Antibody Fv variants against the chaperone modulatory protein CbpM

The target was the chaperone modulatory protein CbpM from Thiomonas. Its binding site was largely helical, with a loop running alongside, and presented a mixture of acidic and nonpolar side chains.

Target sequence: MNAPSNANAAPLVGVVLEEQIDITVDQVCALCRVERTQIVHLVEEGVIDPMQPASAVAQWRFSGEALARARRAVRLQRELELNPAAAALVLDLLDEIAALREALRR

Starting antibody Fv: VH: QVQLVQSGAEVKKPGASVKVSCKASGYTFTGYHAHWVRQAPGQGLEWMGRIIFLNGSTKYAPRLQDRVTMTRDTSTSTVYMELSSLRSEDTAVYYCARKNALRPSDFYWGQGTTVTVSS VL: DVVMTQSPLSLPVTLGQPASISCKSSQSVVYSSANLYLNWFQQRPGQSPRRLIYEVSKRDSGVPDRFSGSGSGTDFTLKISRVEAEDVGVYYCMQRFQGLLTFGQGTRLEIK

Modelled complex:
């Protein structure tokens, strides 16, 4: 079966786009249009984590939330020509800015 | 030029908790990961976990994850490690270490904090 | 869990002679960049640890060039080309794997 499974489809009410899907490294690479090495770097920099411990990269599985975060990181790398460590830091700074802005609205 | 200064030695009884602080002094870049490593007497180094200073995200050693909590205070450039349900085998020197996220050559250690757990 | 195994655990060396410390990881590293997360630390008696080598072979700031690191996959080596009295201490390898860090058990280097 080559198509992604819908087994992890989100509920109808208030759907969160970050569904729990068992996504392989190769699928993340295909969806983000990056090499396996880039995904490995994101894991080692703490941007994303596999859902379960696994020693071999081929056995890594990711959630939809991890995929979404990987896409953001890859986009930063491309748009700003950042290496993985810099992209992780910029992502963290952007998240902090968003959190501070949210706190100010409260 | 960055110095990591840890809180002072502690003596605790089994079942108590301890909270160790680690403060950076001098000019500091906030884009760092803070690590905690402990060393029991006569033993090797054991990694306990790390906290990403900017977002507070933590990752703990599996052996300790049920008992350790790491936090940070951005206003004082301080990170904390709290270990609960202390046992005699938790007697150790507790080190904080700081790694700059962008400069792999920037890696600093605190002076260590001795925690003694005895009945 | 990843286990890092060092050998030897005790290493008596004559001043001026070379020393070599082996570090083996329990898990094969099959992706090209994972080797870049192997570090070596030195802990002199009574002191905090100090990093010597990062990314397998890169010397940290202020580390003498007599220290060198090498290796790949699961097998890594720290070499000291000429041991000096100040090199006495315990040496640890450490690998990062999926954001988790694991130290080897340490190698005690002493002057005989």
């Amino acid at each position: 079966m080559n198509a992604p499974s819908n087994a992890n489809a989100a509920p109808l009410v208030g759907v969160v786009l970050e569904e729990q899907i068992d996504i392989t490294v190769d699928q993340v690479c295909a969806l983000c249009r990056v090499e396996r090495t880039q995904i490995v770097h994101l894991v080692e920099e703490g941007v994303i984590d596999p859902m379960q411990p696994a020693s071999a990269v081929a056995q890594w599985r990711f959630s939809g939330e991890a995929l979404a975060r990987a896409r953001r990181a890859v986009r930063l790398q491309r748009e700003l020509e950042l290496n993985p460590a810099a992209a992780a830091l910029v992502l963290d700074l952007l998240d902090e800015i968003a959190a501070l802005r949210e706190a100010l609205r409260r | 030029q960055v110095q990591l200064v840890q809180s002072g030695a502690e003596v605790k009884k089994p079942g108590a908790s301890v909270k160790v602080s680690c403060k950076a002094s001098g000019y500091t870049f906030t884009g760092y990961h803070a690590h905690w490593v402990r060393q029991a007497p006569g033993q090797g180094l054991e990694w306990m976990g790390r906290i990403i200073f900017l977002n507070g995200s933590t990752k703990y050693a599996p052996r300790l994850q049920d008992r350790v909590t790491m936090t940070r205070d951005t206003s004082t450039s301080t990170v904390y490690m709290e270990l609960s349900s202390l046992r005699s085998e938790d007697t150790a020197v507790y080190y904080c270490a700081r790694k700059n996220a962008l400069r792999p050559s920037d890696f600093y250690w605190g002076q260590g904090t001795t925690v003694t757990v005895s009945s | 869990d990843v286990v890092m195994t060092q050998s030897p655990l005790s290493l008596p060396v004559t001043l001026g002679q070379p020393a070599s410390i082996s570090c083996k990881s329990s898990q094969s590293v099959v992706y090209s960049s994972a080797n870049l997360y192997l570090n070596w630390f030195q802990q002199r008696p009574g002191q905090s640890p100090r990093r010597l080598i990062y990314e397998v072979s890169k010397r940290d700031s202020g580390v003498p060039d007599r220290f060198s690191g090498s290796g790949s996959g699961t097998d890594f080596t720290l070499k000291i080309s000429r041991v000096e009295a100040e090199d006495v201490g315990v040496y640890y390898c450490m690998q990062r794997f999926q954001g988790l860090l694991t130290f080897g058990q340490g190698t005690r280097l002493e002057i005989k």

All structures and outcomes here were computed rather than measured, and real binding may differ. Numbering runs sequentially along each chain and follows no antibody scheme. Binder residues are labelled VH or VL, and each variant was compared with the parent sequence, meaning the best design up to that point.

The first variant changed VH leucine 54 to arginine and VL tyrosine 37 to histidine. The leucine, in CDR-H2, rested against target Asp92 and Leu93, and the tyrosine, in CDR-L1, against target Glu44. Predicted binding deteriorated after these edits. The antibody could not be placed reliably, so there were no new contacts to interpret, and either edit could have been responsible.

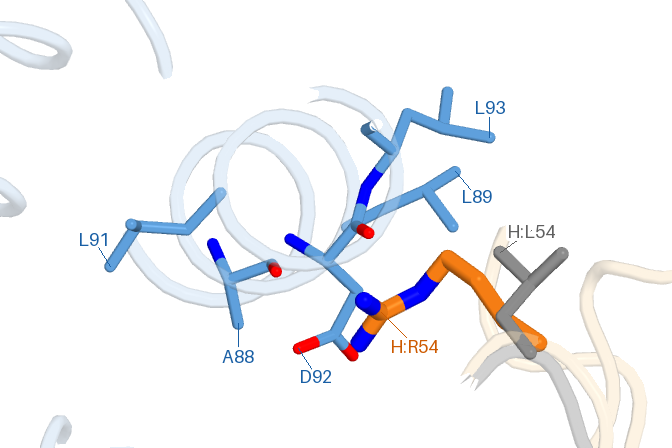
VH leucine 54 to arginine, overlaid on the parent's pose, with the old side chain gray, the new one orange and target residues, including Leu89, Asp92 and Leu93, blue. The close-ups each come from a single predicted structure, whose polar contacts are dashed; only those that persist from model to model count as bonds in the text.

Next came VH asparagine 55 to leucine, at a CDR-H2 position that hydrogen-bonded to target Asp92. The result was weaker computed binding, with no dependable pose. Leucine is close to asparagine in size but has no polar group, so it probably made a poor neighbor for the carboxylate.

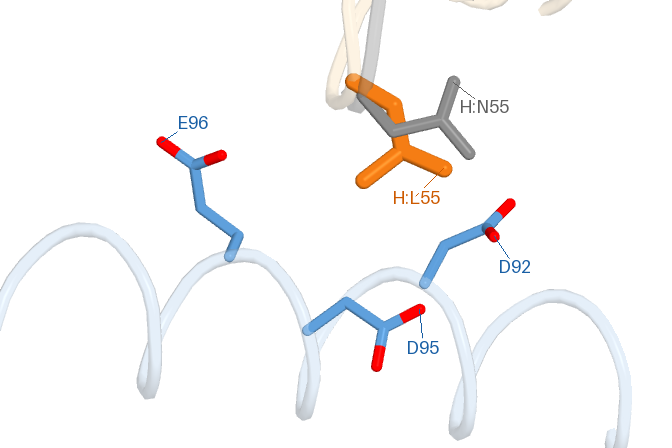
VH asparagine 55 to leucine, overlaid on the parent's pose near target Asp92, Asp95 and Glu96.

In CDR-H3, VH leucine 102 to threonine replaced a side chain that lay across target Ala85, Ala86 and Leu89. In the parent sequence, this edit appeared unfavorable to predicted binding. The geometry was uncertain, but a shorter, polar residue would plausibly cover this nonpolar patch less well.

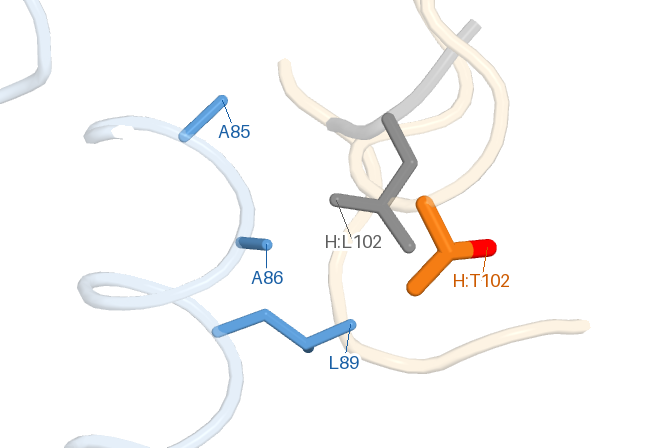
VH leucine 102 to threonine, with target Ala85, Ala86 and Leu89.

VH leucine 102 to isoleucine altered the same contact with the alanines and Leu89 of the target. The expected effect was binding neither stronger nor weaker, and the parent sequence was retained. Isoleucine kept only the packing on target Leu89, and elsewhere VL Gln27 lost contact with target Ser55. A hydrophobic residue of leucine's size apparently sufficed despite the different branching.

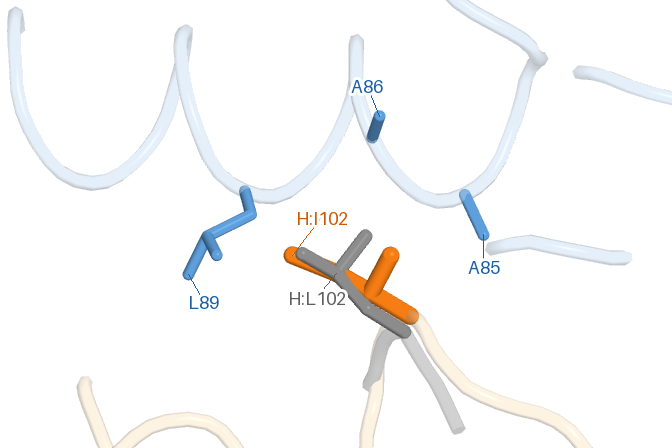
VH leucine 102 to isoleucine, with target Ala85, Ala86 and Leu89.

Another variant paired VH leucine 54 to tyrosine with VL serine 32 to aspartate. The leucine lay on target Asp92 and Leu93, while the CDR-L1 serine only grazed target Thr37. Modelled binding declined, and no trustworthy arrangement emerged. The bulky ring or the extra negative charge near an acidic target might have been the cause.

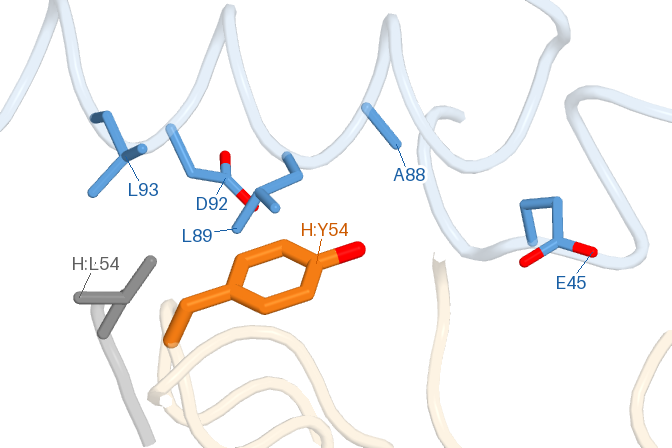
VH leucine 54 to tyrosine, with target Leu89, Asp92 and Leu93.

VH leucine 102 to isoleucine then appeared with VL arginine 96 to tyrosine and VL phenylalanine 97 to tyrosine, both in CDR-L3. The leucine covered the nonpolar patch, the arginine formed salt bridges with target Glu44 and Glu45, and the phenylalanine brushed target Glu44, Ala54 and Ser55. The prediction came out as poorer binding, without a well-defined complex. Since the isoleucine had been tolerated alone, suspicion fell on the VL edits, particularly the loss of positive charge, although neither was tested separately.

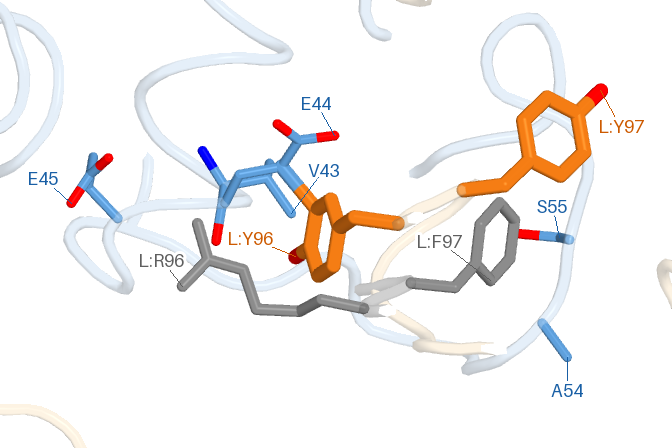
VL arginine 96 to tyrosine and VL phenylalanine 97 to tyrosine, with target Glu44, Glu45, Ala54 and Ser55.

VH asparagine 55 to histidine was combined with VL glutamine 98 to tyrosine. The asparagine bonded to target Asp92. The CDR-L3 glutamine leaned on target Trp60, hydrogen-bonded to the backbone of target Ala54, and used its own backbone to bond to target Glu44. Together the edits seemed detrimental to computed binding. Either ring may have fitted badly, but the placement was too doubtful to tell.

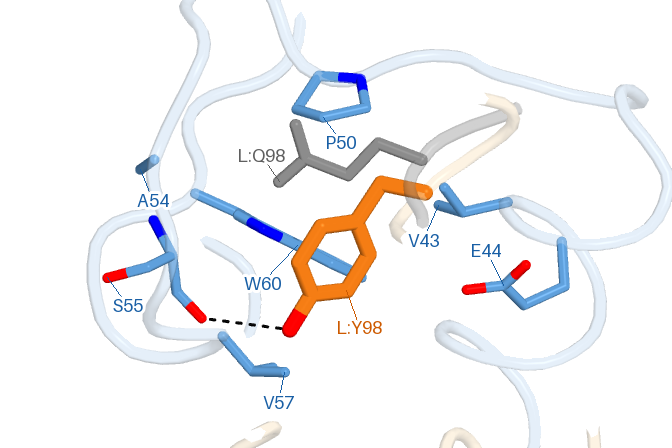
VL glutamine 98 to tyrosine, with target Val43, Glu44, Ala54 and Trp60.

VH leucine 54 to histidine, on its own, changed the residue lying against target Asp92 and Leu93. Binding was predicted to weaken. No reliable contacts were available, though a flat, polar imidazole was presumably a poor substitute for aliphatic packing on the target leucine.

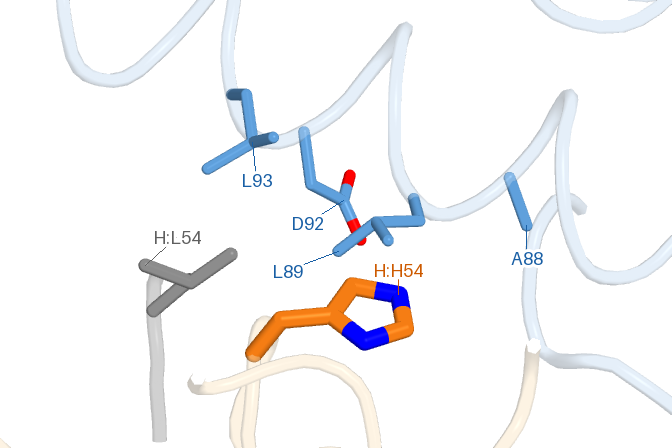
VH leucine 54 to histidine, with target Ala88, Leu89, Asp92 and Leu93.

Within CDR-H2, VH asparagine 55 to aspartate came with VH lysine 59 to aspartate. The asparagine hydrogen-bonded to target Asp92, and the lysine formed a salt bridge with target Asp49. Predicted binding worsened after the pair, leaving the pose unresolved. Both edits would set a carboxylate opposite a target carboxylate, making repulsion a reasonable explanation.

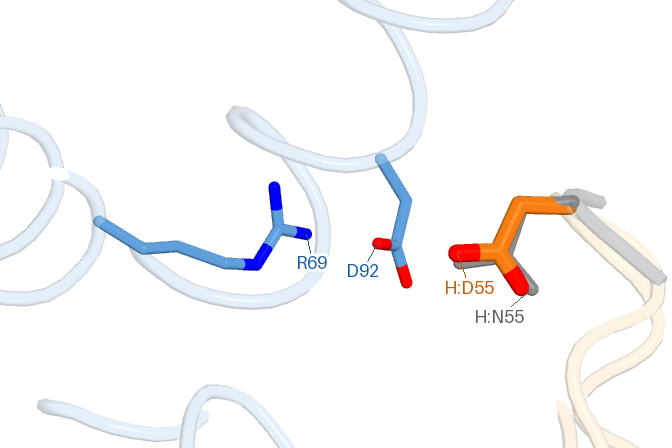
VH asparagine 55 to aspartate, overlaid on the parent's pose near target Arg69 and Asp92.

VH leucine 54 to arginine was then made alone, again at the contact with target Asp92 and Leu93. The upshot was reduced binding in the model, with no convincing placement. A positive charge near the aspartate apparently did not compensate for losing the leucine. Taken with the histidine and tyrosine variants, this suggested a preference for compact, nonpolar packing here.

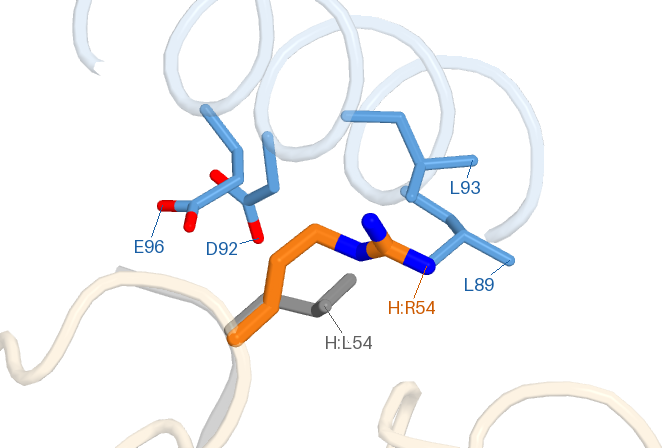
VH leucine 54 to arginine, overlaid on the parent's pose near target Leu89, Asp92, Leu93 and Glu96.

VH leucine 102 to tryptophan put an indole where leucine had met target Ala85, Ala86 and Leu89. This looked unfavorable to predicted binding, and the complex was poorly defined. Tryptophan was probably too large for the available space. With isoleucine tolerated and threonine not, the position seemed to require both moderate size and hydrophobicity.

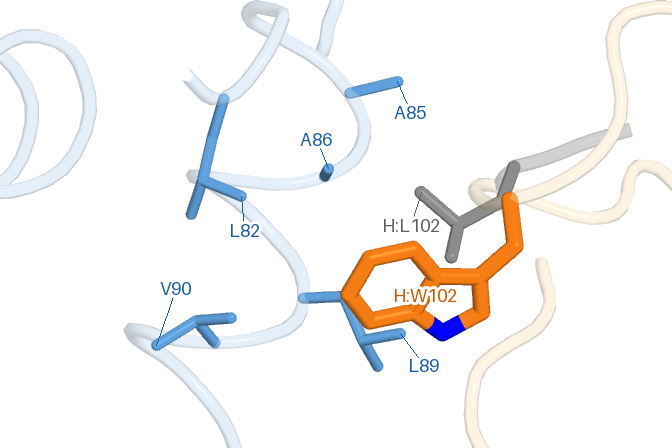
VH leucine 102 to tryptophan, with target Leu82, Ala85, Ala86, Leu89 and Val90.

VH isoleucine 52 to aspartate changed a CDR-H2 residue in only glancing contact with target Asp92. The expected consequence was weaker binding. Without a reliable structure the reason remained an inference, but even a marginal contact could become costly once it brought like charges together.

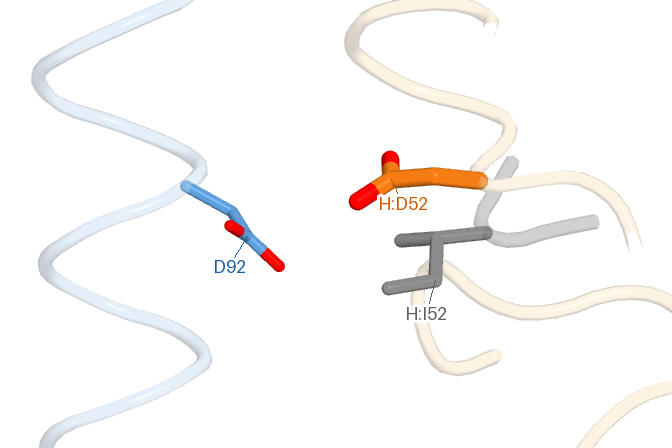
VH isoleucine 52 to aspartate, overlaid on the parent's pose beside target Asp92.

The next variant carried VH alanine 101 to tyrosine, VL tyrosine 37 to asparagine and VL glutamine 98 to histidine. The CDR-H3 alanine just reached target Ala85, the tyrosine lay on target Glu44, and the glutamine engaged target Glu44, Ala54 and Trp60. Computed binding deteriorated, so the starting design remained the parent sequence. With simultaneous edits and no clear pose, the loss could not be assigned.

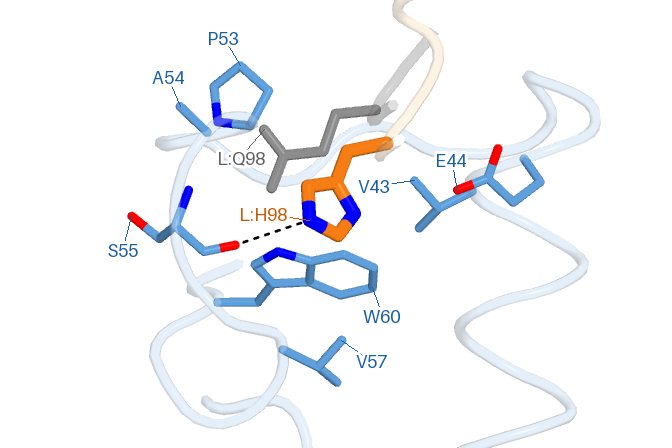
VL glutamine 98 to histidine, with target Val43, Glu44, Ala54 and Trp60.

VH lysine 99 to arginine altered a CDR-H3 residue that had no persistent contact with the target. The result was a large gain in predicted binding, and this variant became the parent sequence. The arginine formed a salt bridge with target Glu45, while VL Arg96 gave up its own bridge to that residue. VL Asn35 and VL Tyr37 also came to rest on target Val40. Because the charge was unchanged, the benefit probably came from the longer reach and broad guanidinium group of arginine, which pairs well with a carboxylate.

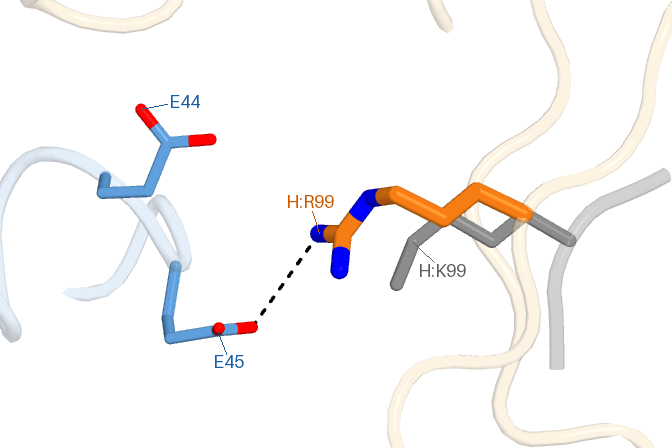
VH lysine 99 to arginine, with target Glu44 and Glu45.

On that background came VH alanine 101 to leucine and VL glutamine 98 to isoleucine. The alanine skimmed target Glu45 and Ala85, while the glutamine bonded to the backbone of target Ala54 and lay against target Trp60. The pair appeared favorable to modelled binding, and both edits were carried forward. VH Leu101 settled on target Ala85, and VL Ile98 packed against target Val43 and Trp60, with a backbone hydrogen bond to target Glu44. The bond to target Ala54 disappeared, as did the contacts of VL Asn35 and VL Tyr37 with target Val40. Added hydrophobic packing probably outweighed those losses, although each edit's share was unknown.

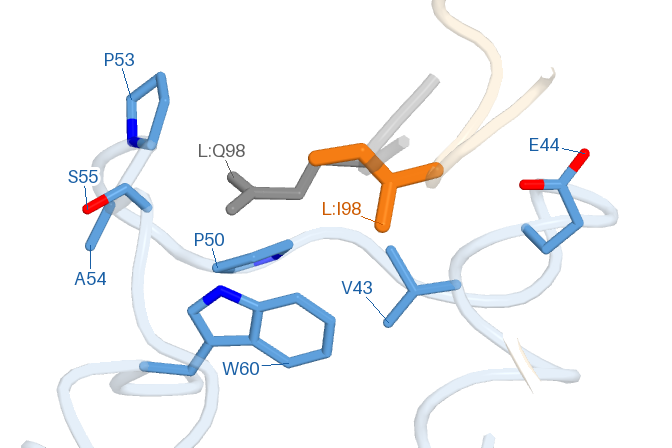
VL glutamine 98 to isoleucine, with target Val43, Glu44, Ala54 and Trp60.

VH asparagine 55 to arginine was then tried with VL serine 33 to aspartate and VL leucine 100 to arginine. The asparagine both packed against and hydrogen-bonded to target Asp92, the CDR-L1 serine lightly touched target His41, and the CDR-L3 leucine made no lasting contact. Binding was predicted to strengthen, and all three edits entered the parent sequence. VH Arg55 still lay against target Asp92 and now hydrogen-bonded to the backbone of target Gly46, although it approached the like charge of target Arg69. Neither VL edit gained a contact. The new hydrogen bond may have helped, as might a higher net positive charge facing an acidic target, but no edit was isolated.

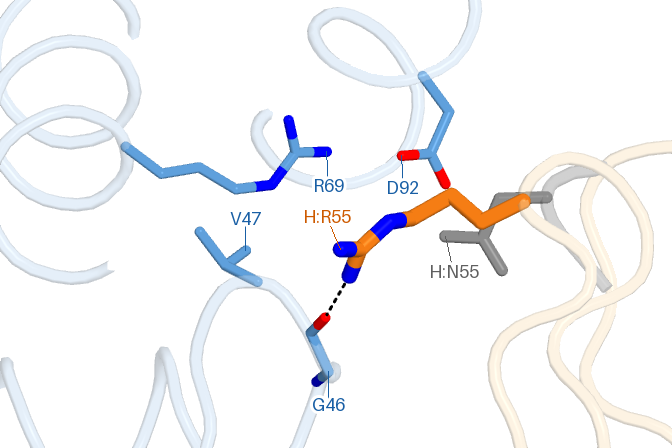
VH asparagine 55 to arginine, with target Gly46, Val47, Arg69 and Asp92.

VL glycine 99 to lysine added a side chain at a CDR-L3 position whose backbone hydrogen-bonded to target Glu44. Predicted binding deteriorated sharply, and the edit was not kept. The lysine formed a salt bridge with target Asp49, but VH Lys59 lost its bridge to that same aspartate, the backbone bond vanished, and VL Tyr31 left target Thr37. The new ion pair thus seemed merely to replace an existing one, while removing glycine may have distorted the loop.

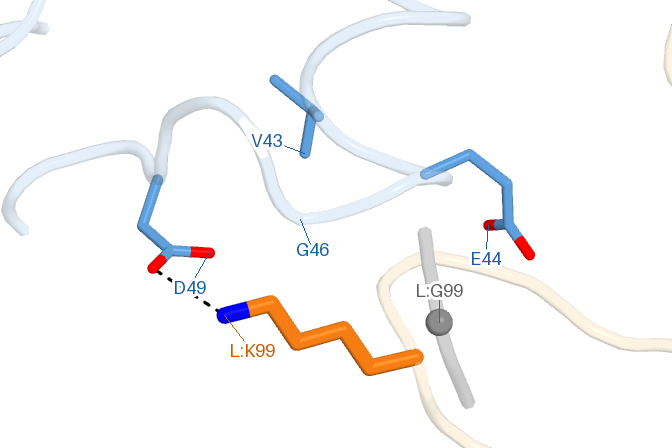
VL glycine 99 to lysine, with target Val43, Glu44, Gly46 and Asp49.

The best design overall carried Arg55, Arg99 and Leu101 in VH, and Asp33, Ile98 and Arg100 in VL. It was predicted to bind far better than the start, with moderate confidence in the modelled interface.

Final sequence: VH: QVQLVQSGAEVKKPGASVKVSCKASGYTFTGYHAHWVRQAPGQGLEWMGRIIFLRGSTKYAPRLQDRVTMTRDTSTSTVYMELSSLRSEDTAVYYCARRNLLRPSDFYWGQGTTVTVSS VL: DVVMTQSPLSLPVTLGQPASISCKSSQSVVYSDANLYLNWFQQRPGQSPRRLIYEVSKRDSGVPDRFSGSGSGTDFTLKISRVEAEDVGVYYCMQRFIGRLTFGQGTRLEIK

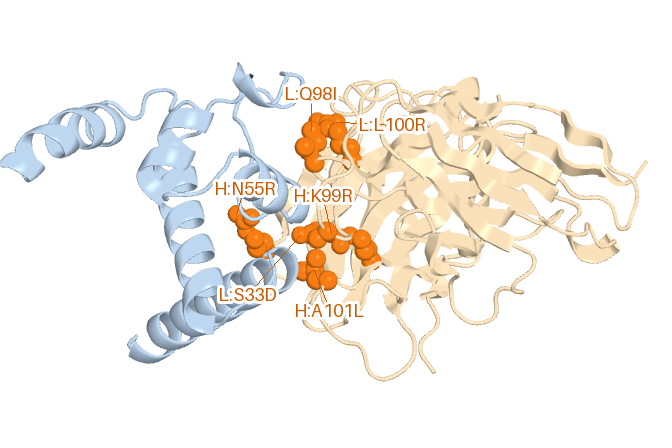
The final complex, with the target pale blue, the binder pale orange and the side chains that differ from the start as orange spheres.

For this target, the predictions favored a separate basic partner for each of the clustered acidic residues: VH Arg99 for target Glu45, VL Arg96 for target Glu44 and VH Lys59 for target Asp49. Along the target helix from Ala85 to Leu93, the favored design offered nonpolar side chains, with VH Phe29, leucines at VH 54 and 101, and leucine or isoleucine at VH 102. Isoleucine at VL 98, against target Val43 and Trp60, and a long hydrogen-bond donor at VH 55 were also favored, though, like VH Leu101, only in combination with other edits. Glycine at VL 99 preserved a backbone bond to target Glu44. The predictions argued against aspartates in CDR-H2 facing the target's acids, polar or bulky aromatic replacements at VH 54 and 102, and a new lysine competing for an aspartate that already had a partner.